The target was putative septation protein SpoVG 1 from Listeria innocua serovar 6a.

Target sequence: MEITDVRLRRVETDGRMKAISSITIDGEFVIHDIRVIDGNEGLFVAMPSKRTPDGEFRDIAHPINSGTRAKIQEAVLAAYEVADEPAVNEESSADESVVEEN

Starting minibinder sequence: QNYFDEKKADRLIRRLLSKSVYRNIIKKYVNIYLNGSELTADAIFQLMIQDLKAAAKKEESKRDLRIIKELAELGMYSSAKAMRRAKLLAAQ

Computed backbone of the complex, before any changes:
Amino acid sequence: MEITDVRLRRVETDGRMKAISSITIDGEFVIHDIRVIDGNEGLFVAMPSKRTPDGEFRDIAHPINSGTRAKIQEAVLAAYEVADEPAVNEESSADESVVEEN
Amino acid sequence: QNYFDEKKADRLIRRLLSKSVYRNIIKKYVNIYLNGSELTADAIFQLMIQDLKAAAKKEESKRDLRIIKELAELGMYSSAKAMRRAKLLAAQ
């Protein structure tokens, strides 16, 4: 399994959520609503879930082993670091601060 | 067959609830879970685990830290189920 693309939008909030992201797996499957969270020991990546009408959460998509979770987290956080300037007013992507497309 | 071991999760959560420092942390995140936070279940669970680990390190309790790591491992199979168990047990 290869993470072939990461798309990420930074969120300007006082809360813990710092970005919303999607990942593309093997160029064929996209998972949306993956979130970058400001945790007490640094940034981490949270998998999407939704609240059902009965008030419980339901997981939407998640890895089932630590190796796959680490691979997704490393890819998303690498994309976040490239886009880490909230007020990037300059269009100079040649500064090597770009999100990898492939 | 069932990757989320509910009985083990309950045992680990009950051990943590027996100490006020961990009980207070668990109740904090259960409250966030109940109040319709913009955070996902996975985010809430991982934040709870981070606070629990920090508390266990401050207490210098390797035993408690191991319990918290085992709970985190179970939550890898379902953060939503882990938070549901924490909610139910903290209400007792």

All structures and all effects of sequence changes described here were computed predictions, not measurements.

The first step was Q46Y/Q50E/A80P. In binder helix 3, Q46 and Q50 lay against target F44 and hydrogen-bonded to the target backbone at V45 and N40, respectively, while A80 in helix 5 touched target F57. The changes were predicted to be neutral for binding and were not kept. Y46 traded its hydrogen bond for contact with target R69, E50 added target G39, and P80 added target R58 and D59, so gains and losses may have cancelled.

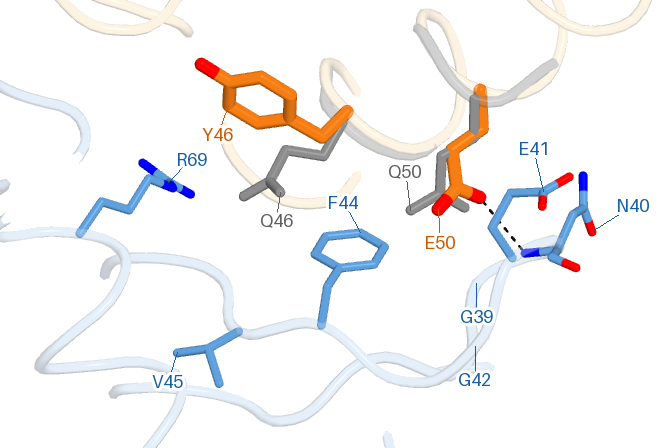
Q50E and Q46Y, with old side chains in gray, new ones in orange, and target residues including N40, F44 and R69 in blue. Only one of the repeated predictions is pictured each time, with dashes for its possible hydrogen bonds; the text goes by what most predictions agree on, which may be fewer bonds.

Next came S37Y/A41Y/K87Y. Binder S37 had grazed target R51, A41 had touched target F57 and bonded through its backbone to target S49, and K87 had formed a salt bridge with target E56. The modelled interface was far less stable, and the changes were dropped. No reliable placement of the binder emerged, so crowding by the tyrosines was only a guess.

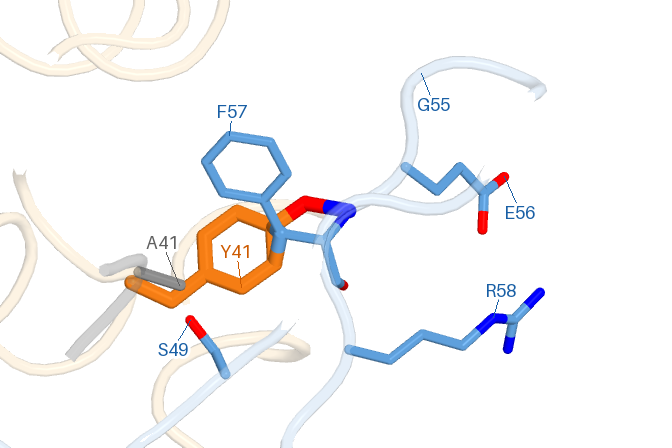
A41Y beside target S49, E56 and F57.

L47Y changed a helix 3 leucine that rested against target R16 and F44. With it in place, the binder was predicted to fall far short of the parent sequence, so leucine stayed. The complex could not be modelled with confidence, possibly because this site lacked room for a large, hydroxyl-bearing ring.

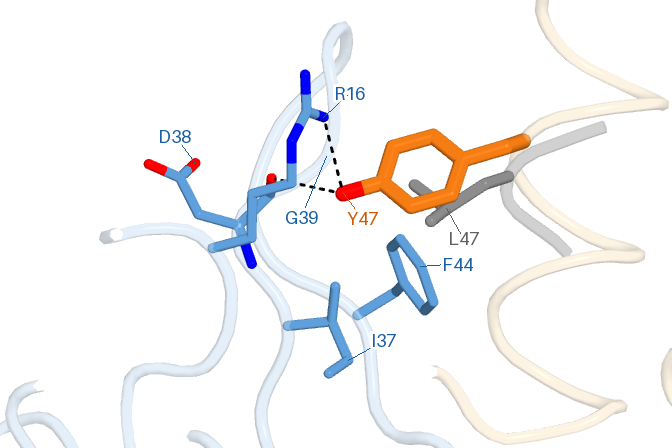
L47Y beside target R16, I37 and F44.

Y33F/A41Y/M76L altered binder A41 again, along with Y33, which engaged target R51, E56 and F57, and M76, which touched target N65 and S66. The binder was expected to attach far less firmly and was set aside. Y41 bonded to target E56 and the F57 backbone, but F33 and L76 made only faint contact. The new tyrosine may have competed for the site that Y33 had occupied.

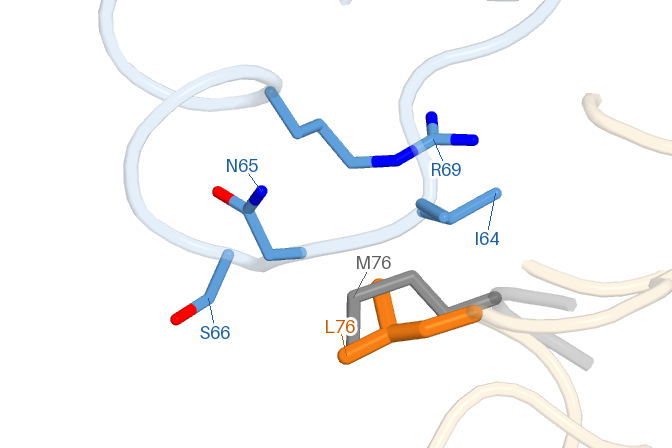
M76L near target I64, N65, S66 and R69.

T40G removed a loop side chain just before helix 3 that had touched target R35 and hydrogen-bonded to the backbone of target M47. Predicted binding was stronger, and this became the parent sequence. G40 only brushed the target, so contacts did not explain the gain. Glycine may have let the loop turn more easily or sit closer.

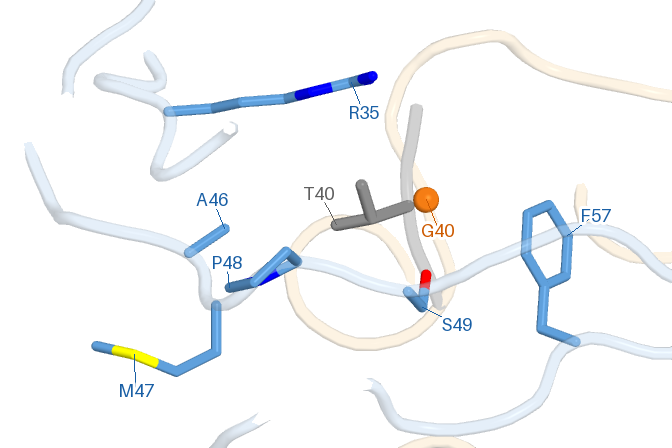
T40G near target R35, M47 and S49.

Y3F/G40E/L47S replaced that glycine, binder Y3, which grazed target I64, and the leucine against target R16 and F44. The computed result was far worse than the parent sequence, which was retained. No dependable complex was obtained. A bulky charge at position 40 and lost hydrophobic contact at 47 were both plausible causes.

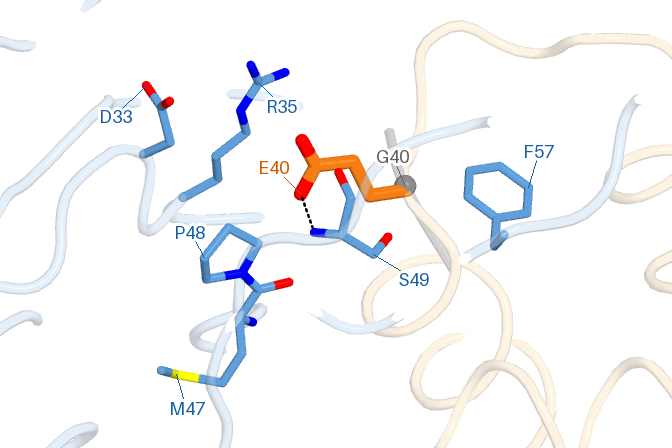
G40E near target D33, R35 and M47.

S78Y replaced a binder loop serine that hydrogen-bonded to target D59. The change had little predicted effect on binding and was not adopted. Y78 lay against target H62 instead, and that contact, with others gained elsewhere, may have offset the lost bond.

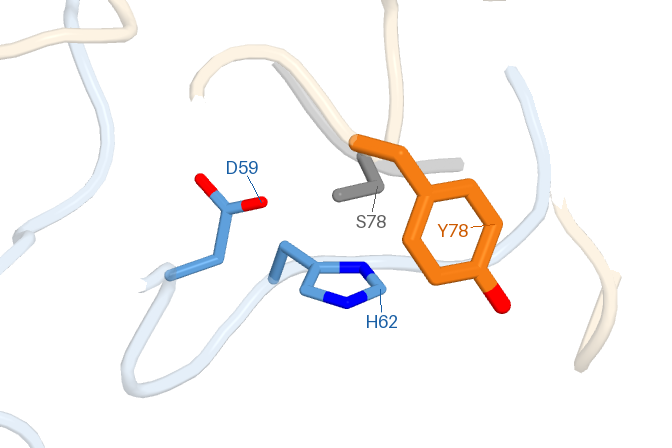
S78Y with target D59 and H62.

R84S shortened a helix 5 arginine that formed a salt bridge with target E56. The modelled interface was about as stable as before, and arginine stayed. S84 hydrogen-bonded to the same glutamate, suggesting that a positive charge was dispensable here.

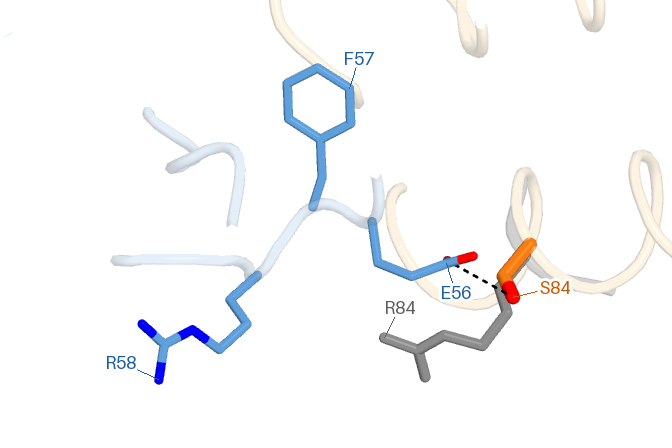
R84S with target E56, F57 and R58.

Y77H changed a helix 4 residue that touched target I64 and bonded through its backbone to target H62. The binder matched the parent sequence in the prediction and did not replace it. H77 preserved both contacts, so either ring appeared to serve.

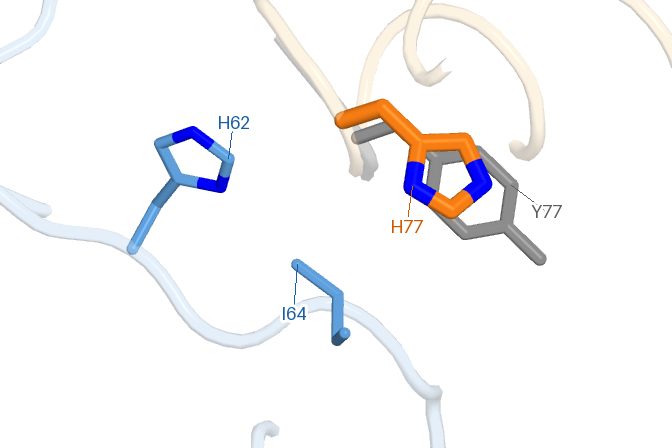
Y77H with target H62 and I64.

In N35K/A72E/M76L, binder N35 and A72 had no steady target contact, while M76 touched target S66. Carrying these changes, the binder was expected to attach more firmly, and it became the parent sequence. K35 and E72 also lacked steady contact, and L76 only skimmed the target around I64 and R69. The contacts offered no explanation, and no single change could be credited.

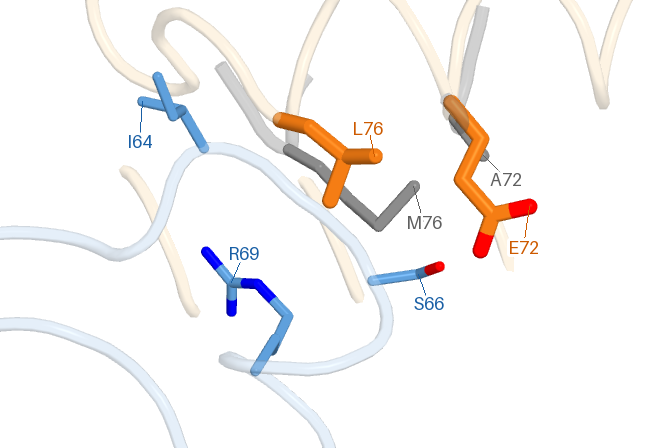
M76L and A72E near target I64, S66 and R69.

G36S/S37D/K81A followed. In the binder loop, G36 had grazed target R51 and F57 and S37 had grazed F57, while K81 in helix 5 had no lasting contact. Together they were predicted to be neutral and were not kept. The S36 backbone bonded to target R51 and D37 formed a salt bridge with it, showing that attractive new contacts need not bring a net gain.

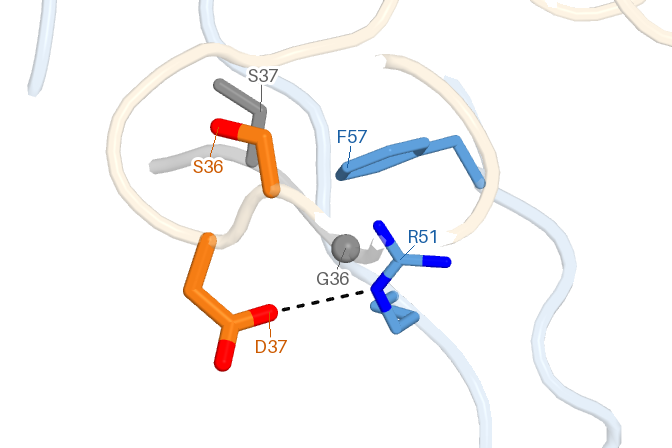
G36S and S37D with target R51 and F57.

E38Q removed the charge from a binder loop residue whose backbone bonded to target R35. The modelled interface was less stable, so glutamate stayed. Q38 kept that bond, although binder Y77 lost its bond to target H62. A negative charge may suit this region, which includes target R16 and R35.

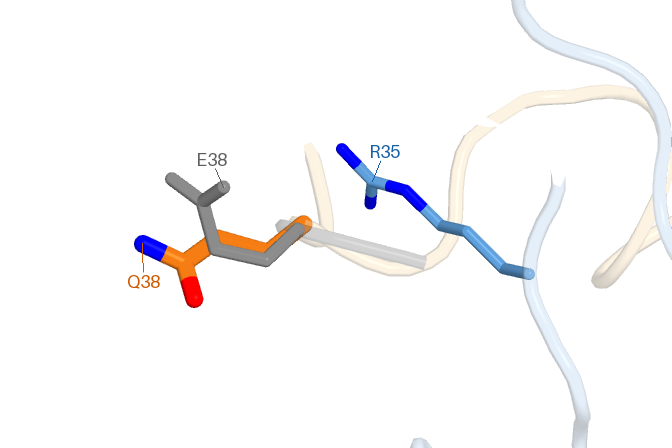
E38Q with target R35.

R15K/K27E/A80S changed binder R15 and K27, neither in steady target contact, and A80, which touched target F57 and R58 and bonded through its backbone to D59. The binder was predicted to perform like the parent sequence, which remained. S80 added hydrogen bonds to target D59 and the F57 backbone, perhaps only repaying the cost of taking its hydroxyl out of water.

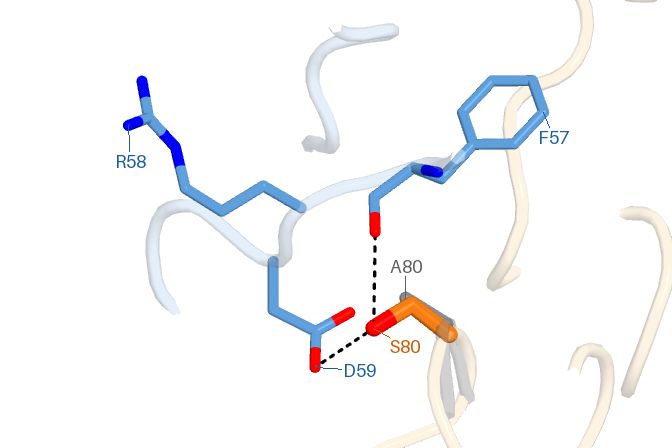
A80S with target F57, R58 and D59.

Y33F/D42W/Q46W came next. Binder Y33 had engaged target E56 and F57, and Q46 had engaged target F44 and V45. Binder D42 had touched target A46 and M47, bonded to the M47 backbone and paired with target R69. Predicted binding was far weaker, and the changes were discarded. The binder's position became uncertain, plausibly because bulky tryptophans could not reproduce the close polar contacts of helix 3.

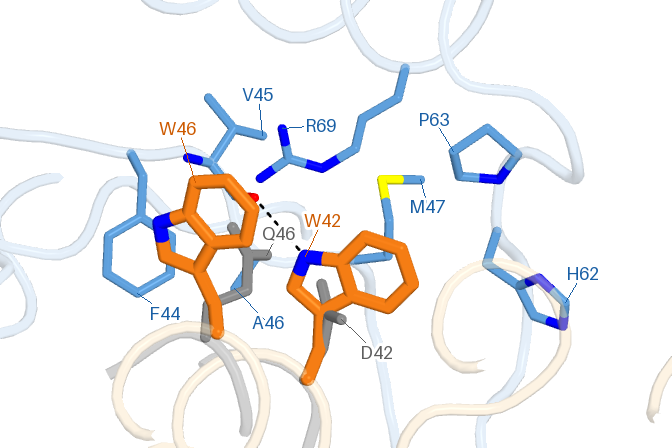
D42W and Q46W near target F44, V45, M47 and R69.

E6Y/G40T/A91S restored threonine where binder G40 had brushed target R35, S49 and F57; binder E6 and A91 had no steady contact. The computed result was worse than the parent sequence and was not carried forward. T40 regained its contacts with target R35 and M47, while binder L39, Q50 and Y77 each lost packing. Although other changes came with it, this agreed with the earlier preference for glycine.

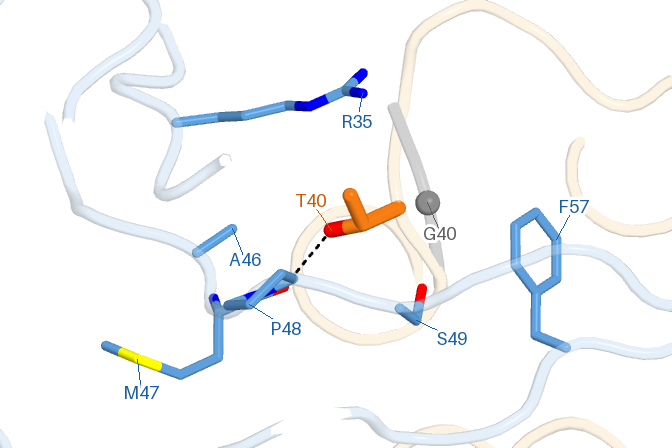
G40T near target R35, M47 and S49.

G36S/S37D/R66K revisited the loop pair that lightly touched target R51 and F57, now with a change at binder R66, which had no steady contact. The set was predicted to help binding slightly and became the parent sequence. S36 and D37 again engaged target R51, and binder E38 reached target G15 and the R16 backbone. Charge pairing may have contributed, but the same pair had been neutral alongside K81A, so its share was uncertain.

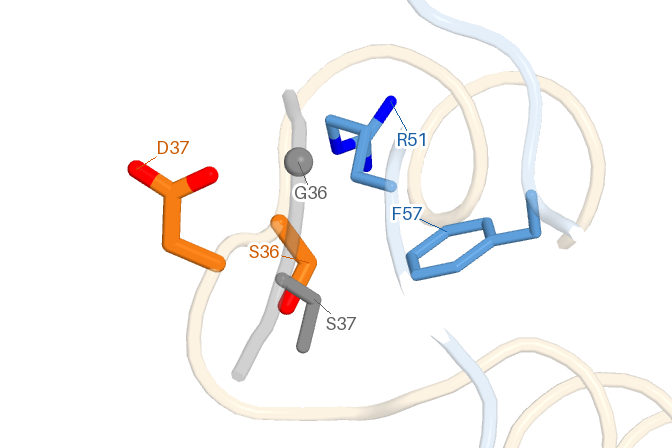
G36S and S37D beside target R51 and F57.

Q50E, now alone, changed the glutamine that touched target F44 and bonded to the backbone of target N40. The modelled interface was far less stable, and glutamine stayed. E50 kept both contacts and added target G39, so its contacts did not explain the drop. A partly buried charge may have been costly, though any such cost depended on context, since the first step had included Q50E without a net loss.

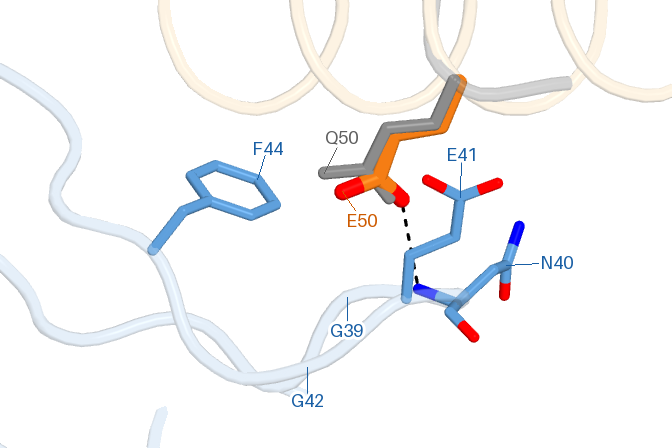
Q50E with target G39, N40 and F44.

L34I changed a helix 2 leucine in marginal contact with target R51. The binder was predicted to match the parent sequence, and the change was left out. I34 was similarly peripheral, which probably made its branching unimportant, although binder E38 lost its contacts with target G15, R16 and M17.

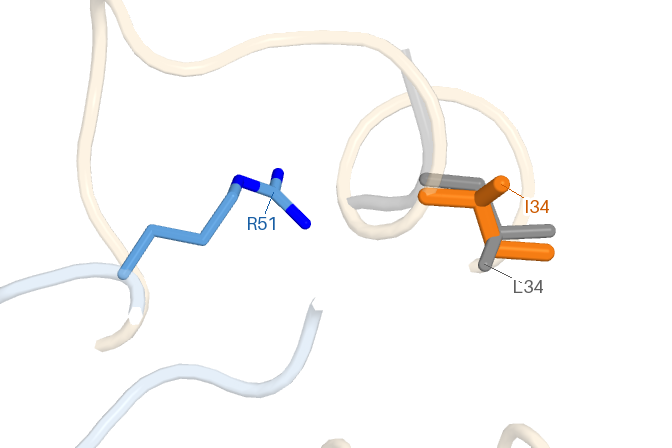
L34I with target R51.

E38L/Q46V/Q50N replaced binder E38, which engaged the target loop from G15 to M17, and both glutamines against target F44. The binder was expected to attach less firmly, and the parent sequence stood. L38 kept only its backbone bond to target R35, V46 touched target F44 without bonding to V45, and N50 merely grazed target E41. Lost hydrogen bonds to the target backbone were a likely cause, though no change was isolated.

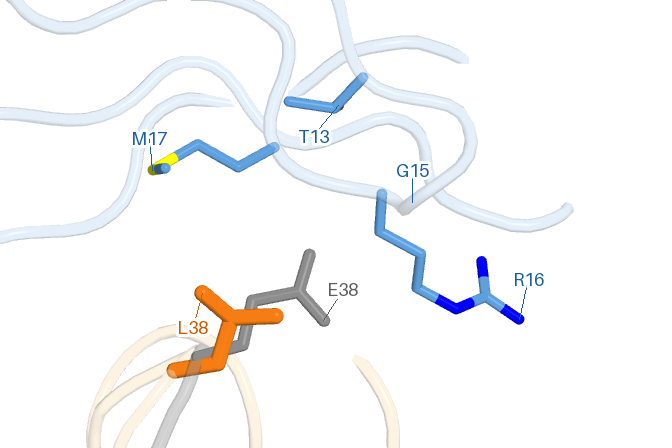
E38L near target G15, R16 and M17.

The best design carried N35K/G36S/S37D/T40G/R66K/A72E/M76L. It had a confidently modelled interface and was predicted to bind far better than the start.

Final sequence: QNYFDEKKADRLIRRLLSKSVYRNIIKKYVNIYLKSDELGADAIFQLMIQDLKAAAKKEESKRDLKIIKELEELGLYSSAKAMRRAKLLAAQ

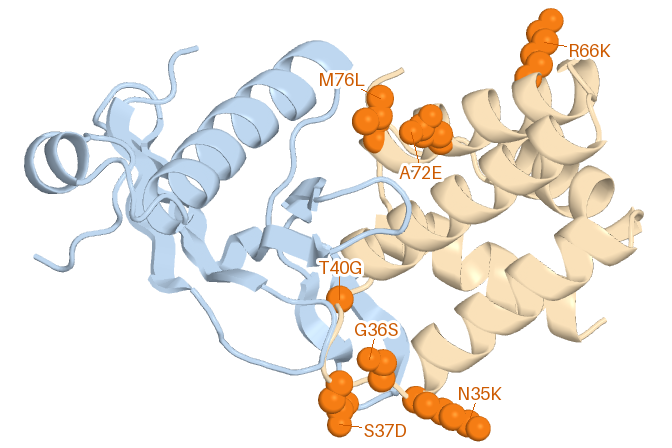
The whole final complex, with the target in pale blue, the binder in pale orange, and side chains that differ from the start as orange spheres.

Overall, the predictions favored a binder whose helix 3 lay along the target from F44 to S49. It presented a small A41 against target F57, an acidic D42 to target R69 and the M47 backbone, and an aliphatic L47 against target R16 and F44. Glutamines at binder positions 46 and 50 combined packing with hydrogen bonds to the target backbone. In the preceding loop, the predictions favored glycine at 40 and glutamate at 38, with weaker support for S36 and D37 facing target R51.

Around this core, binder Y33 held target R51, E56 and F57, binder K87 paired with target E56, and a ring at 77 met target I64. Binder positions 78, 80 and 84 tolerated the alternatives tried. The predictions argued against tyrosine at 47, glutamate introduced alone at 50 and, on the evidence of combined changes only, large aromatics at 41 and 42. They tended to favor a close fit with the polar contacts of helix 3 intact over added bulk or extra contacts.